# Nanobody mutations against a SPOR domain-containing protein

The target is a SPOR domain-containing protein from Bacteroidota.

Target sequence: MRTIFFSFVFVWFSLVGLSQNAALKAELIKESNQYYKILPNGNVEFSFYLQGIQSKTQADNLEKYIRGYRGVEEFNLTFDATKNEYKAIGTFYSSANWSYFKYMFKIMKVEQVLKDNQWNSLDQINNL

Starting nanobody (both chains numbered sequentially): EVQLVESGGGLVQAGGSLRLSCVASGITIATTRMAWYRQPPGNERDWVATIVGDKTYYADSVKGRFTVSRDNAKNTLYLQMNSLEPEDTATYYCWDANNNIWGQGTLVTVSS

Folding the sequences together gives this model.
Amino acid sequence: MRTIFFSFVFVWFSLVGLSQNAALKAELIKESNQYYKILPNGNVEFSFYLQGIQSKTQADNLEKYIRGYRGVEEFNLTFDATKNEYKAIGTFYSSANWSYFKYMFKIMKVEQVLKDNQWNSLDQINNL
Amino acid sequence: EVQLVESGGGLVQAGGSLRLSCVASGITIATTRMAWYRQPPGNERDWVATIVGDKTYYADSVKGRFTVSRDNAKNTLYLQMNSLEPEDTATYYCWDANNNIWGQGTLVTVSS
């Protein structure tokens, strides 16, 4: 009886871990030849689509987790029914650049980024 | 190696003007997102102005008084500061956003 409970606990963590360890992918949005916007207050708006989010609960948890990081003014994940994907819209401090966004992608478990119709690992992109 | 060197700081009376320069090497300023920041004594760095492409952006506290510009032939970023106030007293830094490189800063002191 106790061995079965211990095994179920390990199996449950393994299954949840495998599901949550699935790499996410980001699709960058390019407007007016830019991947980000400079807002009137100097802060940076960065938006992208996320592939691999499996539930609203996962999106809500990620949203709250990212909002806790330094340099994040706002971060929202909204389901886009047209693309069947979540859209991220983030506002970051004025010093945000690719080095900062690369760090944020790593903590989101994003391993692949679509840029200029080509999939890239994070380390293949030098700047935006 | 990318290097940014600011100059033009000094002591000025309120209502006065100064022009700061940031000479860049190792990059082409024309194609780089560049910004000015300032750090008042005992405070954190504050954003002042950004230039990217043909667009410029200013903090509300400096809008209408400060102008960011560049001379691509000299690979130099400028900050023209007019109608200076004592609260403009700070060390001013230029920043290359693409390479995340900061200059050493130039001190501006505005006396009342």

All structures and changes in binding described here are computed by a model, not measured.

## Candidate 1

What do R33M in the nanobody's CDR1 and W95Y in its CDR3 do?

Prediction: Binding becomes far less likely, and the starting design remains the parent. R33 lies against target Y36 and I38 and hydrogen-bonds to the A96 backbone, while W95 rests on target S95. Methionine cannot donate that bond and tyrosine offers a smaller ring, but the model cannot place the variant reliably.

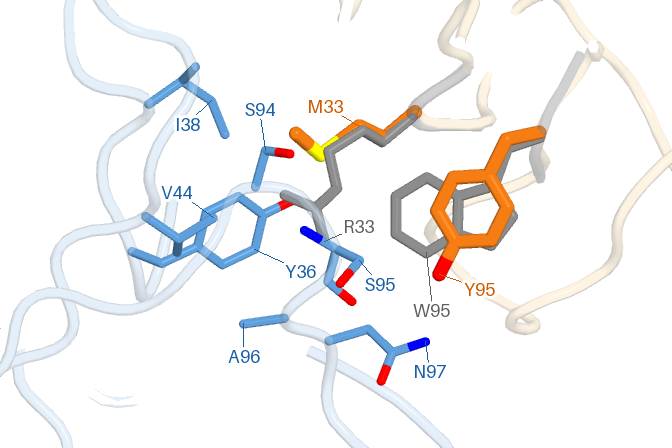
R33M and W95Y on the parent's pose near target Y36, I38 and S95, with old side chains gray, new ones orange and target residues blue. Here and below, any dashes link polar atoms that lie close in one sampled model; a bond that most other predictions lack is treated as absent in the text.

## Candidate 2

How does R33Q fare with N100G in CDR3?

Prediction: This candidate is much less likely to bind and is dropped. Its position is uncertain. N100 only grazes target N97, so the shorter, uncharged glutamine at 33 is a plausible cause, although glycine could also loosen CDR3.

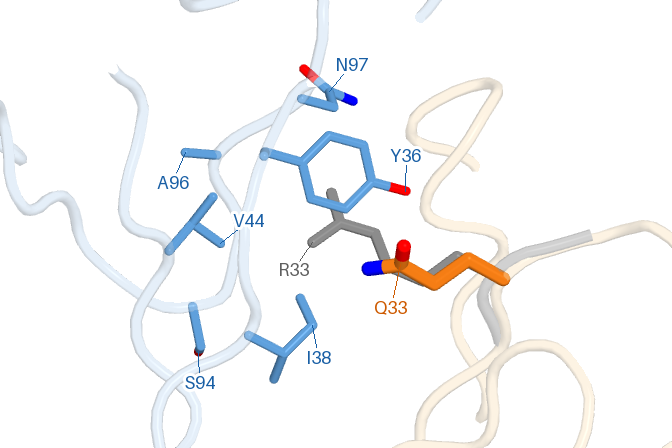
R33Q on the parent's pose, near target Y36, I38 and A96.

## Candidate 3

What follows from R33E with Y57M in CDR2?

Prediction: The chance of binding falls sharply, so the parent stays. No dependable pose emerges. Glutamate reverses the charge and cannot donate a hydrogen bond to the target backbone, while methionine replaces a ring that covers target I38.

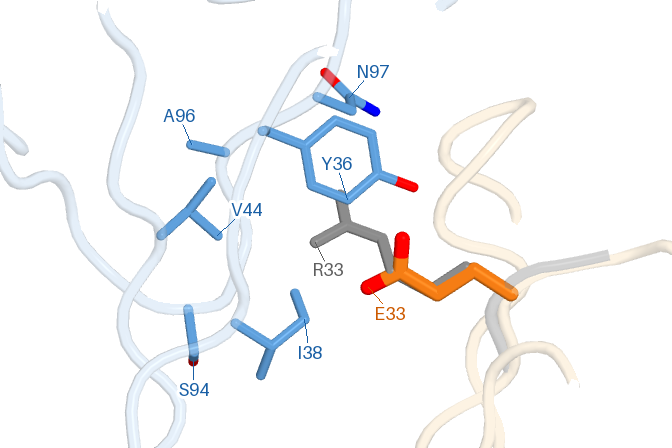
R33E overlaid on the parent's pose, beside target Y36, I38 and A96.

## Candidate 4

What happens with A30S in CDR1 and V52F in CDR2?

Prediction: The model finds binding more likely, and both mutations enter the parent. Valine only brushes target Q34 and I38, whereas phenylalanine packs against both and against Y36. Binder R33 also gains a hydrogen bond to target Y36. Position 30 makes no lasting contact either way, so the added packing may explain the gain, though neither mutation is tested alone.

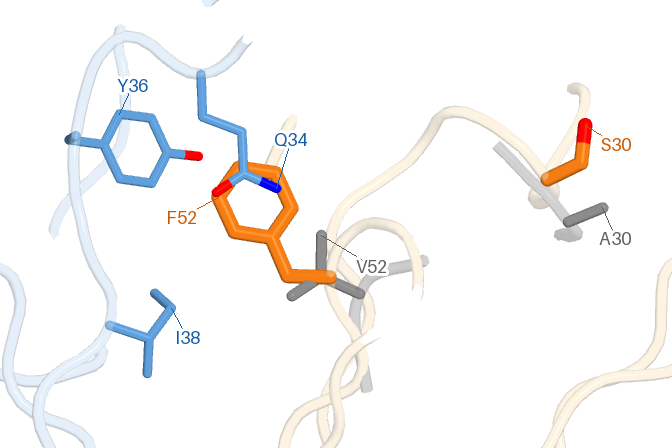
V52F and A30S with target Q34, Y36 and I38.

## Candidate 5

How does CDR2 respond to G53S and Y57E?

Prediction: Binding is far less likely, and neither mutation is kept. The model finds no settled arrangement. Glutamate puts a charge where tyrosine meets hydrophobic target I38, probably a poor match. G53 hardly reaches target Q34, but replacing glycine may alter the loop's turn.

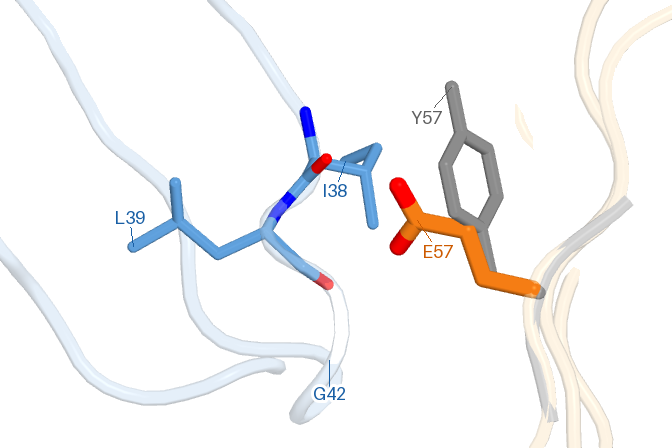
Y57E on the parent's pose, near target I38, L39 and G42.

## Candidate 6

What is the effect of N98D and N99Y in CDR3?

Prediction: This candidate is more likely to bind and becomes the parent. Position 98 rests on target N127 before and after, and 99 has no consistent contact. Neighboring binder N100 gains a hydrogen bond to target N97, suggesting an indirect effect on how the loop sits.

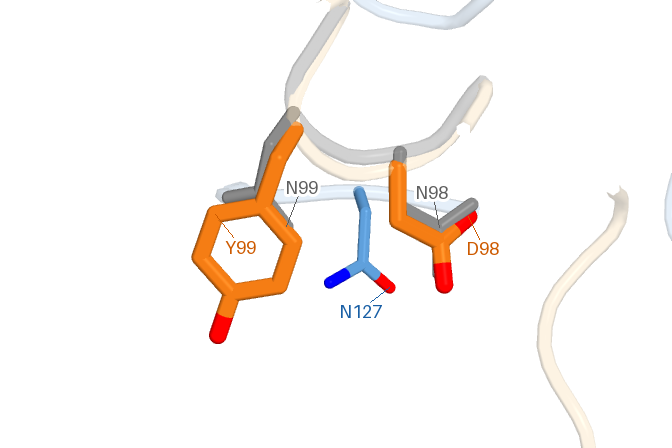
N98D and N99Y with target N127.

## Candidate 7

Where do Y57S and N100I lead?

Prediction: They make binding much less likely and are discarded. The variant cannot be placed with confidence. Serine is probably too small to cover target I38 as tyrosine does, and isoleucine's side chain cannot hydrogen-bond to target N97.

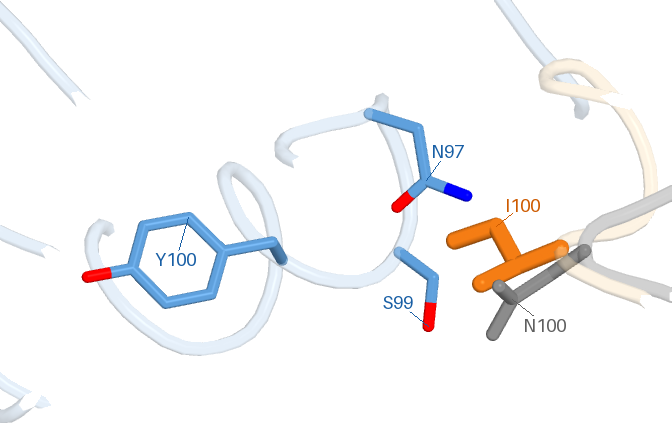
N100I on the parent's pose, near target N97, S99 and Y100.

## Candidate 8

What does the model make of R33L with Y57K?

Prediction: It rates binding far less likely, leaving the parent unchanged. R33 now hydrogen-bonds to target Y36 and the backbone of S94 and A96, which leucine's side chain cannot do. Lysine trades the ring on target I38 for a flexible, charged chain. Without a reliable pose, either could be responsible.

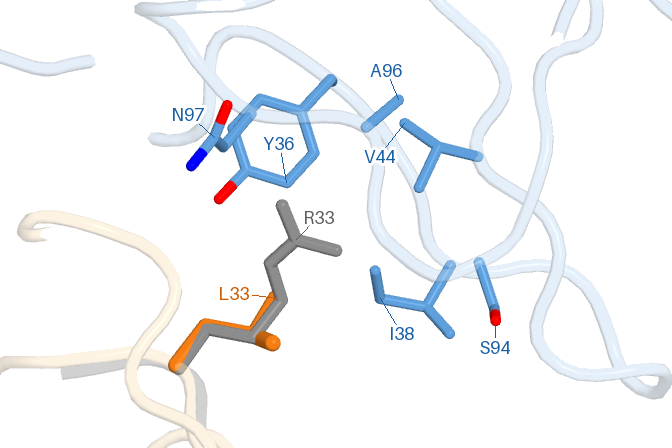
R33L laid onto the parent's pose, with target Y36, S94 and A96.

## Candidate 9

How do two ring substitutions, R33F and F52H, perform?

Prediction: The likelihood of binding drops steeply, and both are set aside. The pose is unresolved. Phenylalanine lacks arginine's hydrogen-bond donors, and the smaller, more polar histidine may cover target Q34, Y36 and I38 less well.

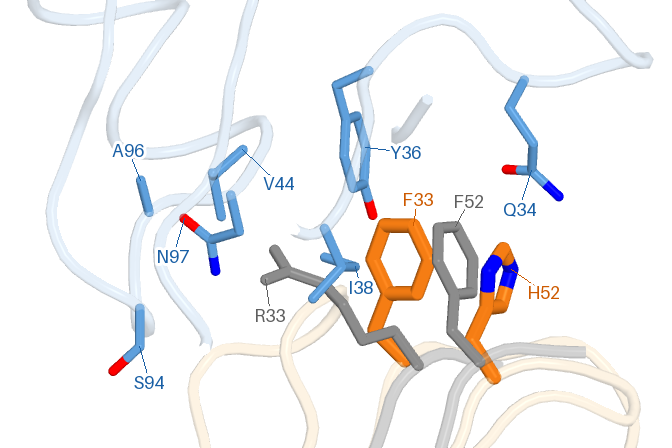
R33F and F52H on the parent's pose, near target Q34, Y36 and I38.

## Candidate 10

What if CDR3 takes A97L and N100Y?

Prediction: The nanobody is far less likely to bind, so the parent stands. Both original residues hydrogen-bond to target N97, A97 through its backbone. Larger side chains may crowd this close approach, though there is no trustworthy pose to confirm it.

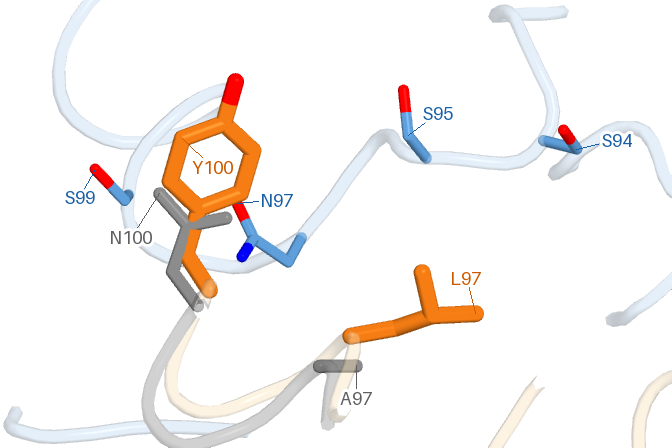
A97L and N100Y on the parent's pose, near target S95, N97 and S99.

## Candidate 11

What about A97I with D98Y?

Prediction: Binding is much less likely, and the pair is dropped. No clear placement is found. Branched isoleucine may disturb the backbone bond to target N97, while tyrosine adds bulk where aspartate meets target N127.

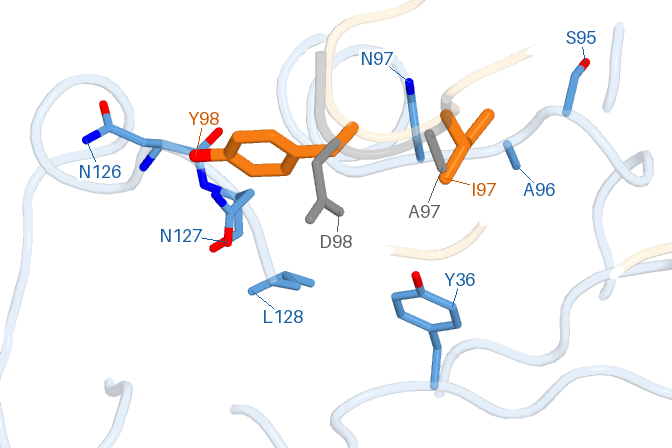
A97I and D98Y overlaid on the parent's pose, with target N97 and N127.

## Candidate 12

What comes of Y57F and the reversion D98N?

Prediction: Binding is about as likely as before, and the parent is retained. F57 still covers target I38, suggesting that the ring matters more than the hydroxyl. N98 keeps the contact with target N127. Binder W95 and N100 lose their packing and hydrogen bond, respectively, with target N97, at no evident net cost.

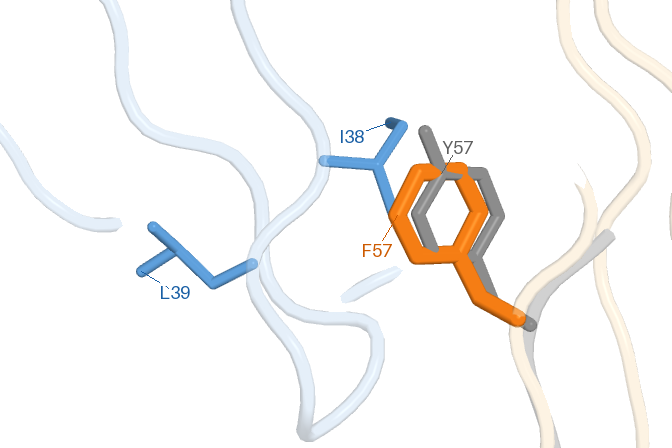
Y57F beside target I38 and L39.

## Candidate 13

What happens when R33A and A97K move a positive charge from CDR1 to CDR3?

Prediction: By the model, binding is far less likely, and the swap is not kept. A33 scarcely reaches target Y36. K97 takes over the packing on target Y36 and I38 and the bonds to the S94 and A96 backbone, while keeping its own backbone bond to target N97. It does not replace the hydrogen bond to target Y36, so that bond or arginine's flat shape may matter.

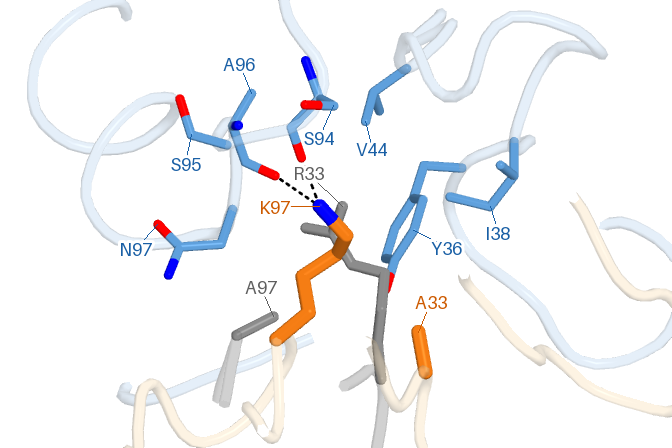
R33A and A97K with target Y36, I38, S94 and A96.

## Candidate 14

How does R33F fare alongside W95H?

Prediction: This pair leaves binding much less likely and is discarded. The model settles on no pose. Arginine's hydrogen-bond donors are removed, and histidine offers less surface than the tryptophan lying on target S95 and N97. Both losses may contribute.

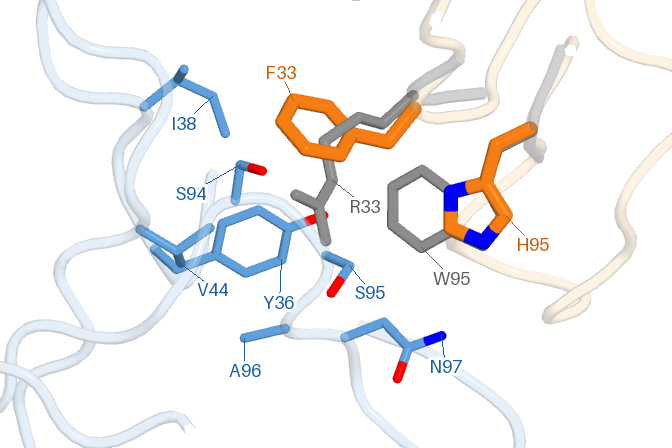
R33F and W95H on the parent's pose, near target Y36, S95 and N97.

## Candidate 15

What do D98Y and N100T do together?

Prediction: They make binding less likely, so the parent stays. Y98 still meets target N127 and T100 still hydrogen-bonds to target N97, but binder W95 loses its packing on that asparagine. Candidate 12 loses it too, so contacts alone do not explain the decline. Because Y98 allows a pose here, A97I looks the likelier cause of the larger drop in candidate 11.

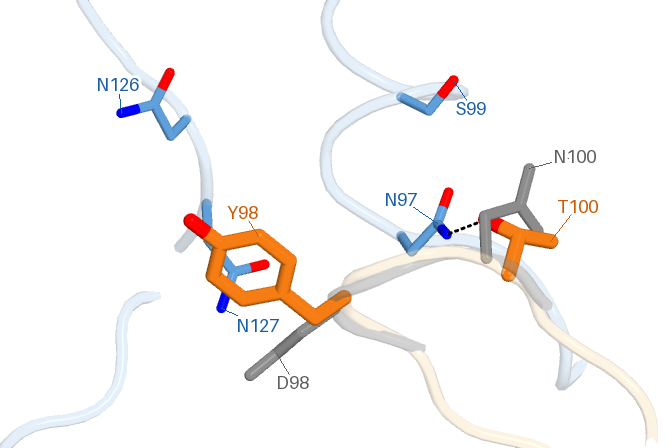
D98Y and N100T with target N97 and N127.

## Candidate 16

What results from R33N and F52P?

Prediction: Binding becomes far less likely, and neither mutation carries forward. The placement is unreliable. Asparagine is probably too short to bridge target Y36 and the nearby backbone, while proline removes the aromatic packing at 52 and may distort CDR2.

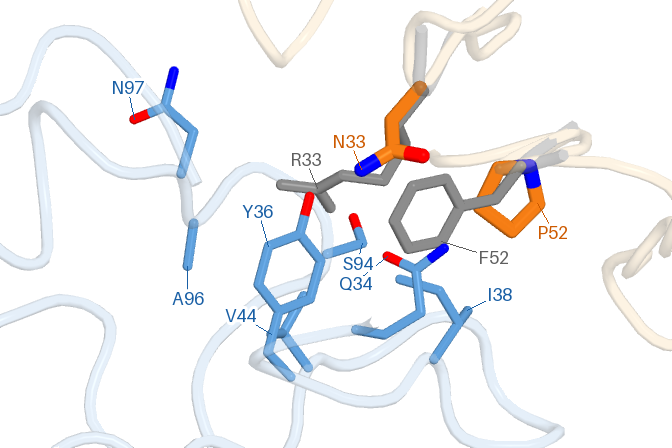
R33N and F52P on the parent's pose, near target Q34, Y36, I38 and A96.

## Candidate 17

How do T31N in CDR1 and F52L affect the design?

Prediction: It is more likely to bind, and both join the parent. Position 31 has no persistent contact before or after. Leucine packs only against target Y36, where phenylalanine also reaches Q34 and I38. The contacts do not explain the gain, although a compact hydrophobic side chain may fit more comfortably.

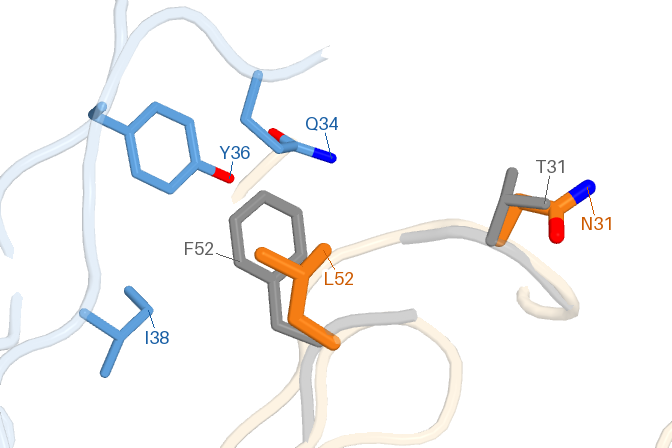
F52L and T31N with target Q34, Y36 and I38.

## Candidate 18

What if L52F and D98N restore two earlier residues?

Prediction: The model considers binding less likely, so L52 and D98 remain. F52 regains target Q34 and I38, and N98 packs against target N127, which this parent's D98 only skims. However, binder N100 loses its hydrogen bond to target N97. D98N is part of a neutral pair in candidate 12, which hints that leucine is preferred at 52.

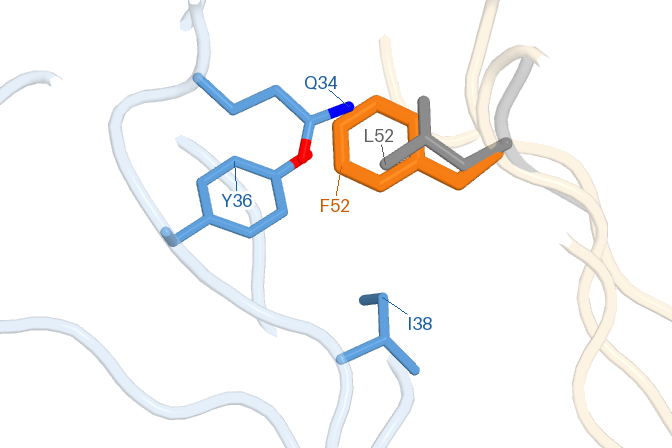
L52F beside target Q34, Y36 and I38.

## Candidate 19

What is the outcome of I29S in CDR1 with L52D?

Prediction: This candidate is far less likely to bind and is not adopted. D52 replaces packing on target Y36 with hydrogen bonds to Q34 and Y36, which may not repay the cost of partly burying a charge. Position 29 makes no regular contact either way, but losing isoleucine could weaken CDR1's internal support.

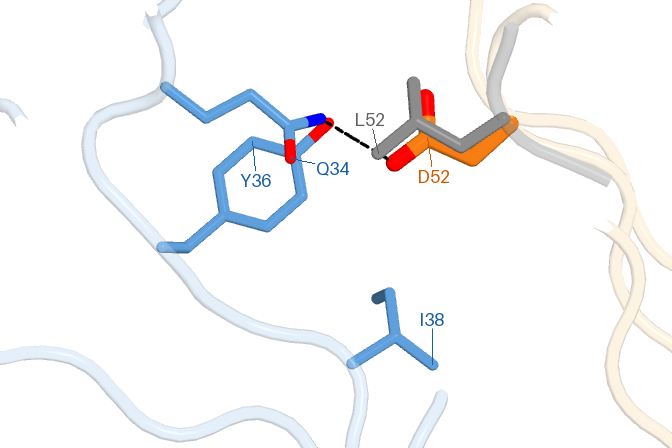
L52D beside target Q34, Y36 and I38.

## What this target wants from a binder

The best design is candidate 17, which carries A30S, T31N, V52L, N98D and N99Y. Its interface is confidently modelled, and it is predicted to be far more likely to bind than the start.

Final sequence: EVQLVESGGGLVQAGGSLRLSCVASGITISNTRMAWYRQPPGNERDWVATILGDKTYYADSVKGRFTVSRDNAKNTLYLQMNSLEPEDTATYYCWDADYNIWGQGTLVTVSS

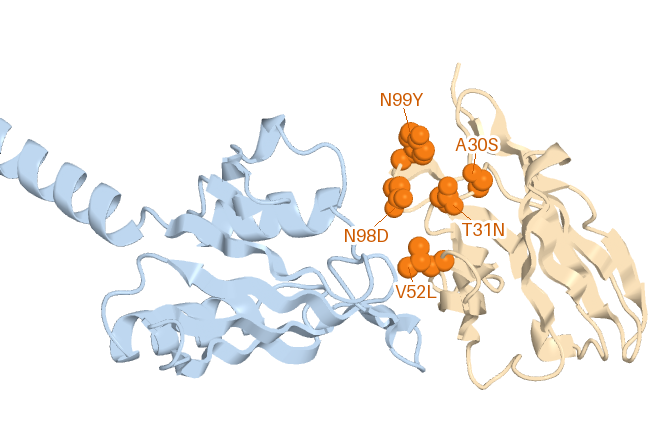
The final complex, with the target pale blue, the binder pale orange and side chains that differ from the start as orange spheres.

The predictions favor arginine at binder position 33, packing on target Y36 and I38 and hydrogen-bonding to Y36 and the S94 and A96 backbone. Every candidate replacing it fares far worse, though each carries a second mutation. Nearby, they favor hydrophobic cover: leucine at 52 against target Y36, and an aromatic ring at 57 against target I38.

In CDR3, the favored design has a broad W95 on target S95 and N97, with a small A97 and a polar N100 hydrogen-bonding to target N97. D98 and Y99 help as a pair. In the framework, Y37 hydrogen-bonds to target S94 and S95, and W47 lies on target N41, G42 and S94, though neither is varied.

The predictions argue against replacing R33, putting charge at 52 or 57, enlarging 97 or shrinking W95, with the caution that each lesson rests on paired mutations.